# Nanobody mutations at a surface of the toxin CcdB

This site on CcdB, a toxin from Acetobacteraceae, posed a mixed chemical problem. Hydrophobic side chains on its strands lay beside an arginine-bearing loop and a polar helical stretch, so a binder had to cover nonpolar surface while accommodating charges and hydrogen-bonding groups. All structures and binding effects here were predicted by computation, and none was measured.

Target sequence: MARLDVYPMPGKRRAGYVVDVQAELLSKLATRMVVPLIPASDAPPPISELNPIIEIQDVPHVFLTQALASIPVSELRKPICSIDTHHDSITRALDVLFVGF

Starting nanobody: QVQLVESGGGLVQAGGSLRLSCAASGRTSILFKMGWFRQAQGKEREFVATIDLLFGGTYYTNSVKGRFTISRDDATNTVYLQMNSLKPEDTAIYYCAATREVPLSLKLREEEVDYWGQGTQVTVSS

The predicted pose of the binder on its target:
Amino acid sequence: MARLDVYPMPGKRRAGYVVDVQAELLSKLATRMVVPLIPASDAPPPISELNPIIEIQDVPHVFLTQALASIPVSELRKPICSIDTHHDSITRALDVLFVGF
Amino acid sequence: QVQLVESGGGLVQAGGSLRLSCAASGRTSILFKMGWFRQAQGKEREFVATIDLLFGGTYYTNSVKGRFTISRDDATNTVYLQMNSLKPEDTAIYYCAATREVPLSLKLREEEVDYWGQGTQVTVSS
């Protein structure tokens, strides 16, 4: 389990994924902070740098930072991929959420 | 492009129970929050309960806490309102509501609602 691993949406049959955005230093906690990835066709219009577009298996998704949530580790099954290549845009999105830029 | 259909209303004696259902159809994948409002005769429509469709968080108006439970069937896009210990003051038309907005707040405000159901009458007699 690594930061920026992508998992199937927990417990639901809704299209999309969740991204683990919690630091690996904190990997022993019972919960993980996650951000939903919603298919662009289902998502509200992205807000500037808050909502970067990330392709998962060639399908565009909105990184929906404002929907950040804490979920139990038991809800995270096998990751399907990593989006570590988007580290800079994800870090910026989280900065916009928490700091304002 | 989304339709909401309520069912389960009716007449019940004080202290009784009812379960309302709201079936969502059409392009339901764009919905992020669903909930219930109610309007008693001569009053403004008021918020009752909401459920977050991403992670399942719920929020209730104070007068129904502990008596009403909102839930969702993940497979069918149907939201339920279980109403227990009903009081005459709960008499109202109950409306299902849904929004495409990202849920930054636990409460659903009337101006944020994108889709309304037709309403179902609940009458609680003493």

Numbering runs sequentially along each chain, without an antibody numbering scheme. Residues belong to the binder unless marked as the target's. Each variant was built on and compared with the current lead, initially the starting nanobody.

## R to W at position 27, L to A at position 54

R27 in CDR1 hydrogen-bonded to the backbone of target S41, and L54 in CDR2 packed against target R14. The variant was strongly disfavored by the calculation and had no reliable pose. Tryptophan may have lacked arginine's flexible reach, while alanine offered less packing surface.

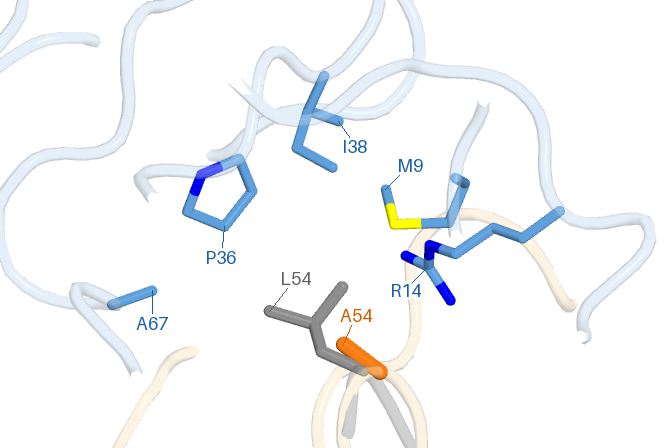
L to A at position 54 (old side chain gray, new orange), overlaid on the earlier pose near target R14 and P36 (blue). These views use one predicted model apiece and draw its polar contacts as dashes; the description keeps to bonds found in a majority of the models.

## L to F at position 54, E to N at position 101, E to D at position 112

L54 lay against target R14, whereas E101 and E112 in CDR3 had no steady contacts. The predicted effect was strongly negative, with no clear placement. A rigid ring may have fitted poorly in leucine's space.

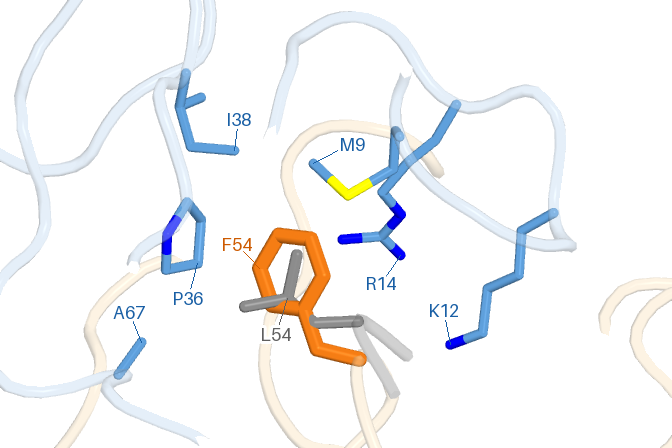
L to F at position 54, with target R14, P36 and I38.

## R to K at position 27, S to A at position 29, F to D at position 32

In CDR1, R27 bonded to target S41, S29 hydrogen-bonded to target R14 and D42, and F32 packed against target R14, I38, P44 and L64. This variant was predicted to bind far worse, and its pose was unresolved. Alanine removed a hydroxyl and aspartate brought charge to a largely nonpolar patch, both plausible costs.

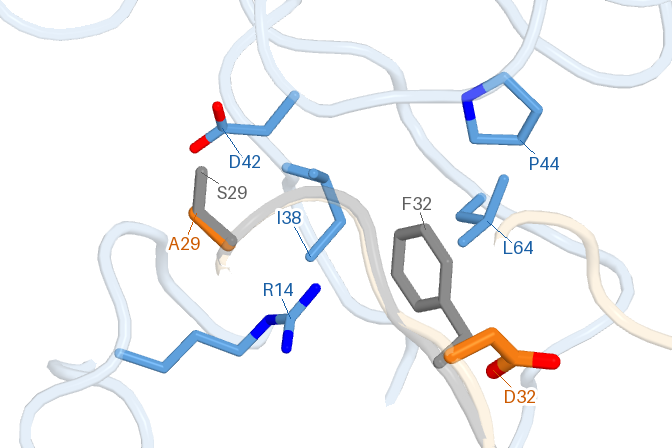
F to D at position 32 and S to A at position 29, overlaid on the earlier pose near target I38, D42 and L64.

## S to K at position 29, L to I at position 31

S29 hydrogen-bonded to target D42, and the backbones of S29 and L31 both bonded to target R14. A much weaker binder was expected, with no dependable pose. Although lysine could complement D42 in charge, its length may not have suited serine's close approach.

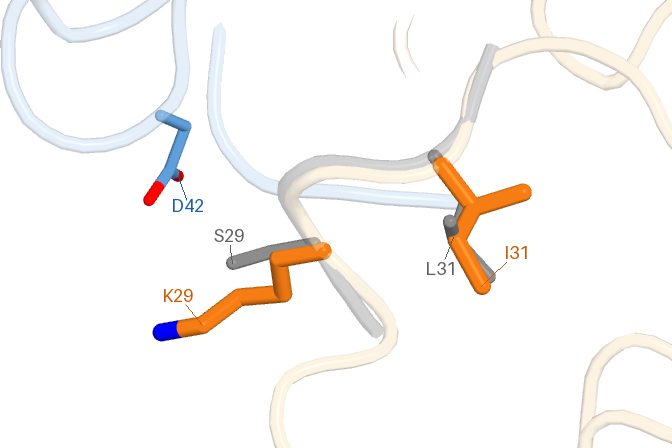
S to K at position 29 and L to I at position 31, with target D42.

## L to V at position 31, F to I at position 55

L31 made a backbone bond to target R14, while F55 in CDR2 covered target V18, V34, P36, A69 and I71. The calculation heavily disfavored the pair and left its placement uncertain. Isoleucine probably covered that hydrophobic patch less fully than a ring.

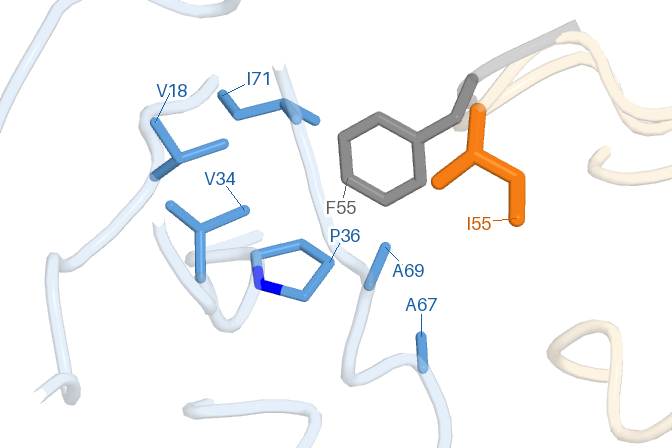
F to I at position 55, overlaid on the earlier pose near target V18, V34 and I71.

## S to R at position 29, V to R at position 102

S29 bonded to target R14 and D42, and V102 in CDR3 packed against target L64, Q66 and A67. Predicted binding was far worse, without a trustworthy pose. Two long cations may have been hard to accommodate where small, neutral residues had sat.

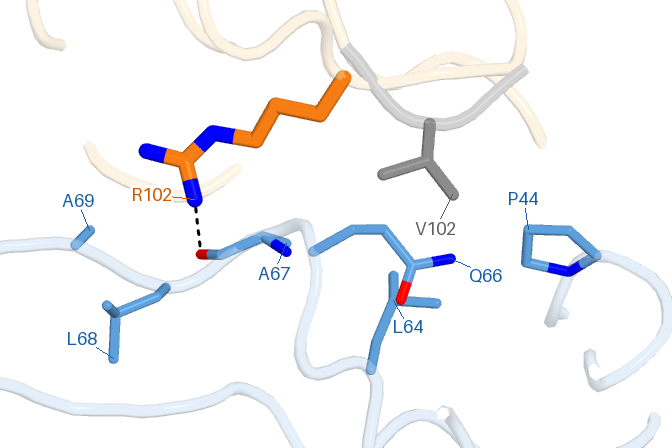
V to R at position 102, with target L64, Q66 and A67.

## F to I at position 55, R to Y at position 100

F55 lay on the target's hydrophobic strands, and R100 in CDR3 grazed target P44. The predicted effect was sharply negative, and no clear pose emerged. A second loss involving I55 cast suspicion on removing the ring, without isolating it.

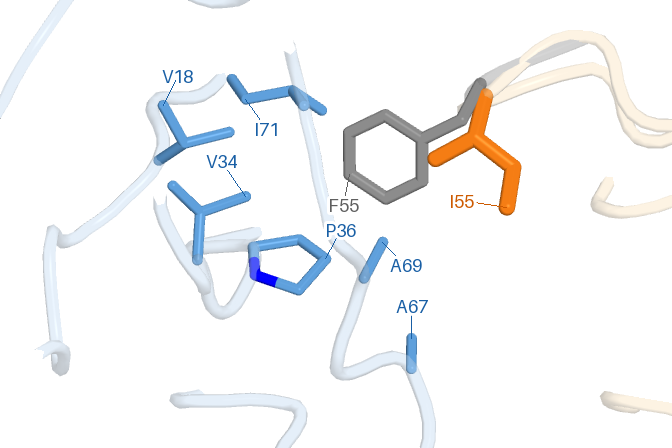
F to I at position 55, overlaid on the earlier pose near target V34, P36 and I71.

## I to R at position 30, V to P at position 102, R to D at position 109

I30 packed against target D42, V102 met target L64, Q66 and A67, and R109 had no lasting contact. The variant was predicted to bind worse and could not be placed reliably. Proline may have constrained CDR3, while a possible charge pairing between R30 and target D42 brought no net gain.

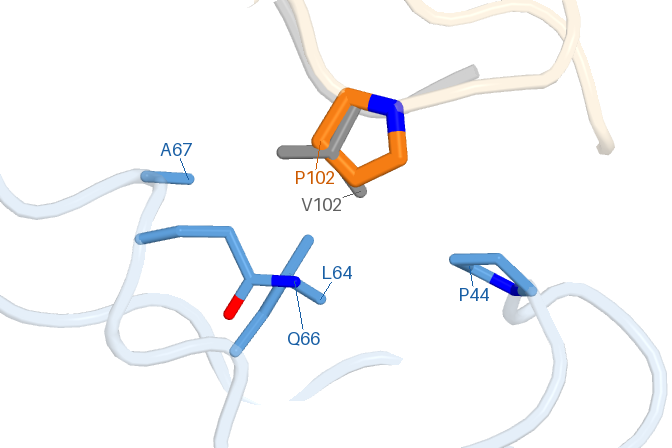
V to P at position 102, with target L64, Q66 and A67.

## R to T at position 27, F to Y at position 55

R27 reached the backbone of target S41, and F55 covered the hydrophobic strands. The variant was expected to be a much weaker binder, its pose undetermined. Threonine may have been too short, or tyrosine's hydroxyl may have lacked a partner among nonpolar side chains.

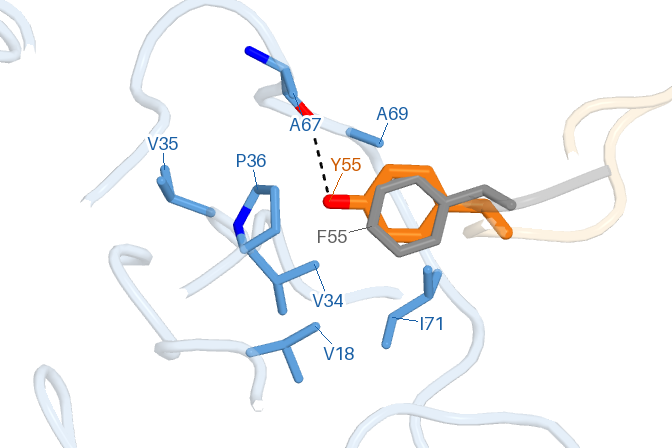
F to Y at position 55, with target V18, V34 and I71.

## R to G at position 27, L to I at position 54

R27 bonded to target S41, and L54 rested on target R14. The calculation strongly disfavored this combination and gave no firm pose. Glycine removed the hydrogen-bonding side chain entirely, probably a greater disturbance than exchanging leucine for its isomer.

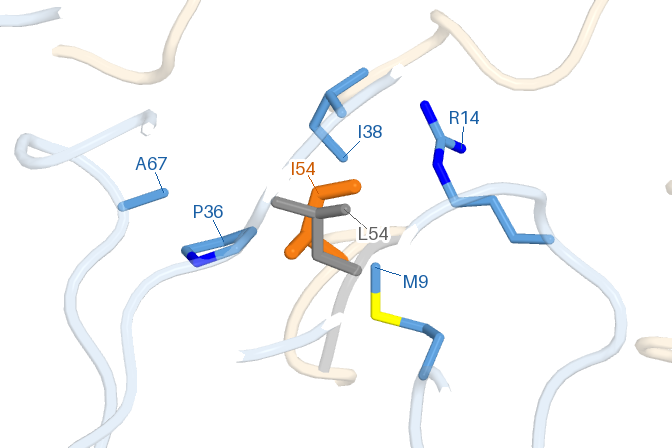
L to I at position 54, overlaid on the earlier pose near target R14 and P36.

## F to W at position 32, L to E at position 104

F32 sat among target R14, I38, P44 and L64, while L104 in CDR3 packed against target Q66. Much worse binding was predicted, with no convincing placement. The larger ring may have crowded its neighbors, or glutamate may have replaced leucine's packing poorly.

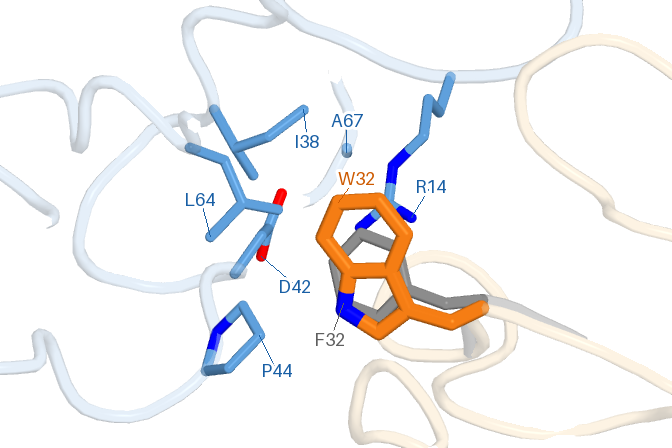
F to W at position 32, with target R14, I38, P44 and L64.

## I to K at position 30, R to L at position 100

I30 leaned on target D42, and R100 brushed target P44. The predicted effect was strongly negative, leaving the pose uncertain. These modest contacts did not explain so large a loss.

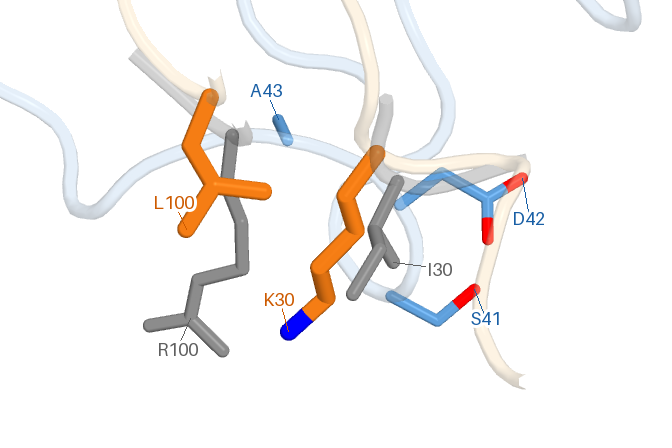
I to K at position 30 and R to L at position 100, with target S41, D42 and A43.

## L to N at position 54, F to S at position 55, L to H at position 104

L54 packed against target R14, F55 against the hydrophobic strands and L104 against target Q66. The variant was predicted to bind much worse and lacked a reliable pose. Turning all three polar probably sacrificed substantial hydrophobic burial.

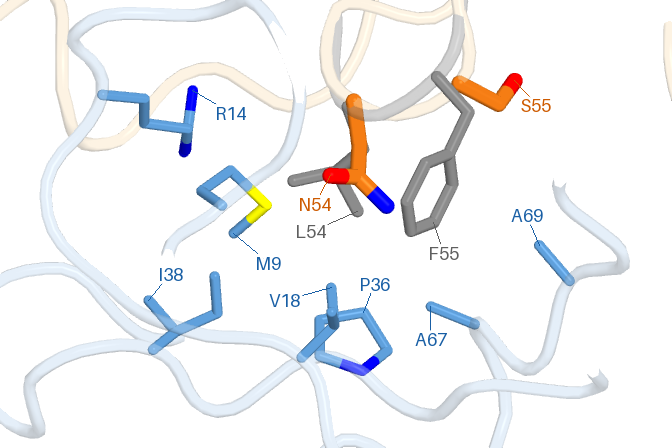
F to S at position 55 and L to N at position 54, overlaid on the earlier pose near target R14, V18 and P36.

## E to N at position 101, V to W at position 102

E101 had no steady contact, and V102 packed against target L64, Q66 and A67. The calculation favored this variant, which became the current lead.

W102 packed against target Q66 and A67 and hydrogen-bonded to the Q66 backbone, while N101 grazed target P44 and P45. Elsewhere, target R13 gained a hydrogen bond from the L54 backbone and a salt bridge with framework D74. Tryptophan's broad ring and NH donor plausibly suited this loop, although its effect was not separated from that of N101.

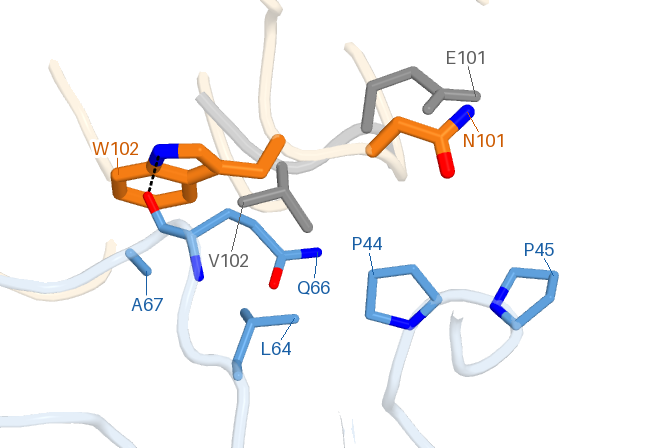
V to W at position 102 and E to N at position 101, with target P44, Q66 and A67.

## L to I at position 54, G to H at position 57, R to T at position 100

In the current lead, L54 packed against target R14 and P36 and made a backbone bond to target R13. G57 had no steady contact, and R100 skimmed target P44. The predicted effect was positive, and all three mutations were carried forward.

I54 kept the packing, H57 lightly touched target A69 and S70, and T100 still grazed target P44. F32 gained contact with target D42, but the backbone bond and salt bridge to target R13 disappeared. These contacts did not clearly explain the gain. I54's presence here suggested that G27 had been the main liability in their earlier pairing, though the background differed.

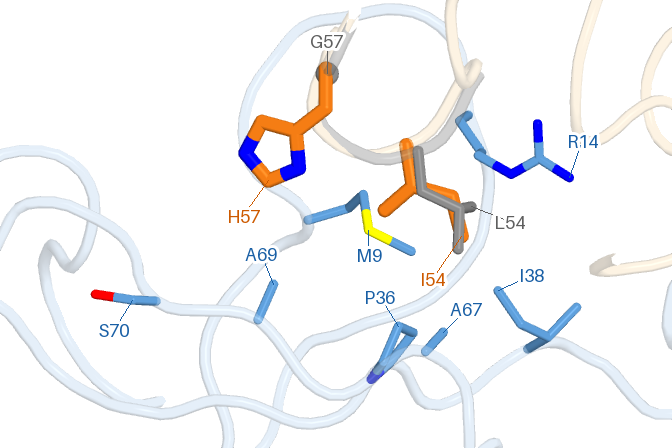
L to I at position 54 and G to H at position 57, with target R14, P36, A69 and S70.

## I to E at position 30, F to T at position 55, W to K at position 102

I30 was in slight contact with target D42, F55 covered the hydrophobic strands, and W102 lay against target Q66 and A67. A far weaker binder was expected, and no dependable pose was found. Removing two aromatic rings was probably costly, and E30 may have repelled target D42.

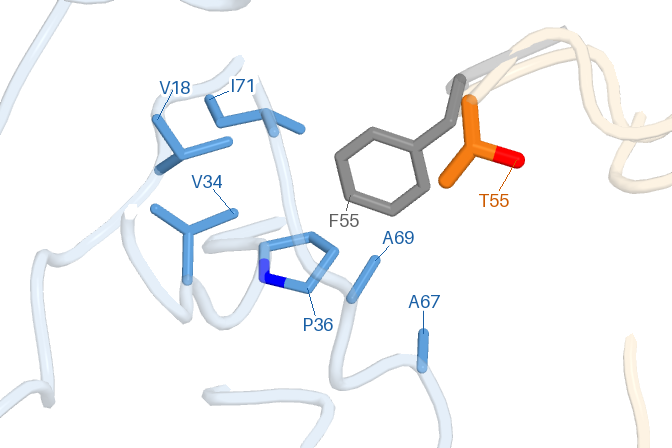
F to T at position 55, overlaid on the earlier pose near target V34, P36 and I71.

## F to W at position 55, G to S at position 56

F55 packed against target V18, V34, P36, A69 and I71, whereas G56 had no steady contact. This variant was predicted to bind better and became the current lead.

W55 kept that packing except with target V18, and added a hydrogen bond to the backbone of target A67. Its ring NH may have found a partner that tyrosine's differently placed hydroxyl could not. S56 made no steady contact, though it could have influenced the loop's shape.

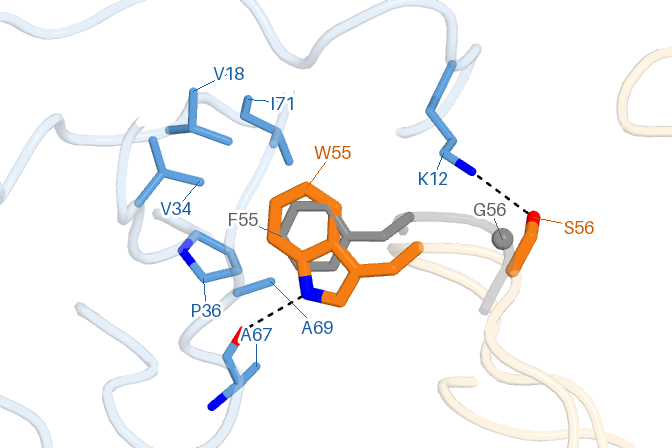
F to W at position 55 and G to S at position 56, with target V34, P36, A67 and I71.

## L to E at position 31, N to G at position 101

The L31 backbone bonded to target R14, and N101 brushed target P44. The calculation strongly disfavored the pair and yielded no clear pose. Neither old side chain made a substantial contact, so altered loop conformations were a possible cause.

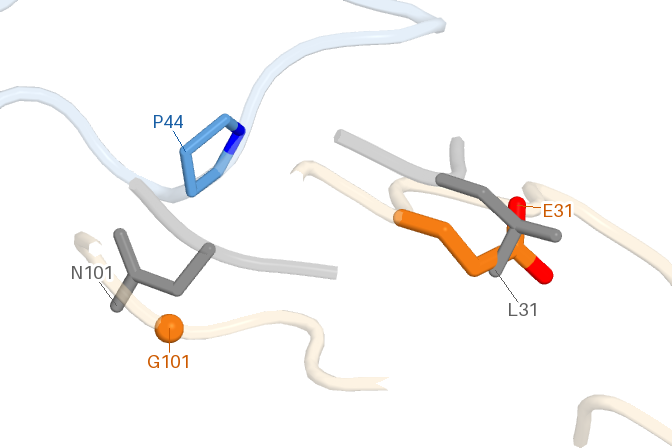
L to E at position 31 and N to G at position 101, with target P44.

## S to T at position 29, L to R at position 53

S29 hydrogen-bonded to target R14 and D42, and the L53 backbone in CDR2 also bonded to target R14. The predicted effect was strongly negative, with placement unresolved. Threonine's extra methyl may have crowded CDR1, or R53 may have repelled target R14.

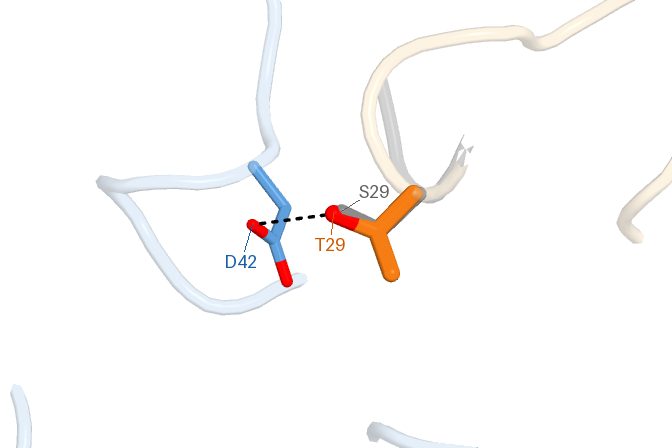
S to T at position 29, with target D42.

## The final design

The best design overall was the variant that introduced W55 and S56, retaining I54, H57, T100, N101 and W102. It was predicted to bind far better than the starting nanobody, with moderate confidence in the modelled interface.

Final sequence: QVQLVESGGGLVQAGGSLRLSCAASGRTSILFKMGWFRQAQGKEREFVATIDLIWSHTYYTNSVKGRFTISRDDATNTVYLQMNSLKPEDTAIYYCAATTNWPLSLKLREEEVDYWGQGTQVTVSS

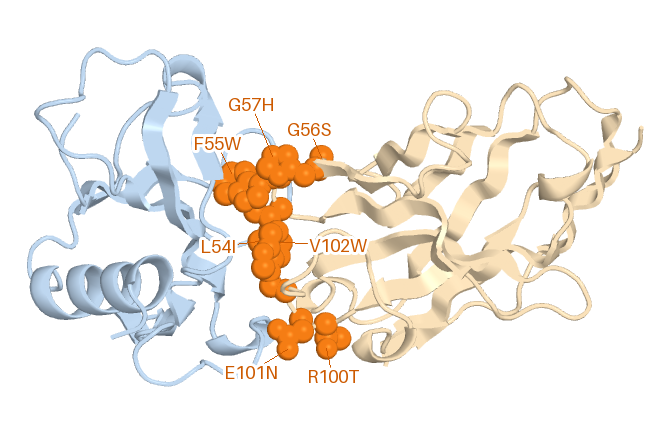
The final complex, with the target pale blue, the binder pale orange and the side chains that differ from the start as orange spheres.

## What the predictions favored at this site

The predictions favored tryptophans that both packed and hydrogen-bonded to target backbone: W55 over V34, P36, A69 and I71 with a bond to A67, and W102 against Q66 and A67 with a bond to Q66. Position 54 suited a medium-sized aliphatic residue beside target P36.

They also favored the original CDR1, with R27 reaching target S41, a small S29 and nonpolar I30 at target D42, and F32 packing among target R14, I38 and P44. The backbones of S29, L31 and L53 held target R14, while framework D74 and A75 met target R13.

The changes to avoid were those in CDR1, nonaromatic residues or tyrosine at 55, and positive charge or proline at 102. Because every variant combined mutations, these preferences were inferred from patterns, and no single mutation's effect was isolated.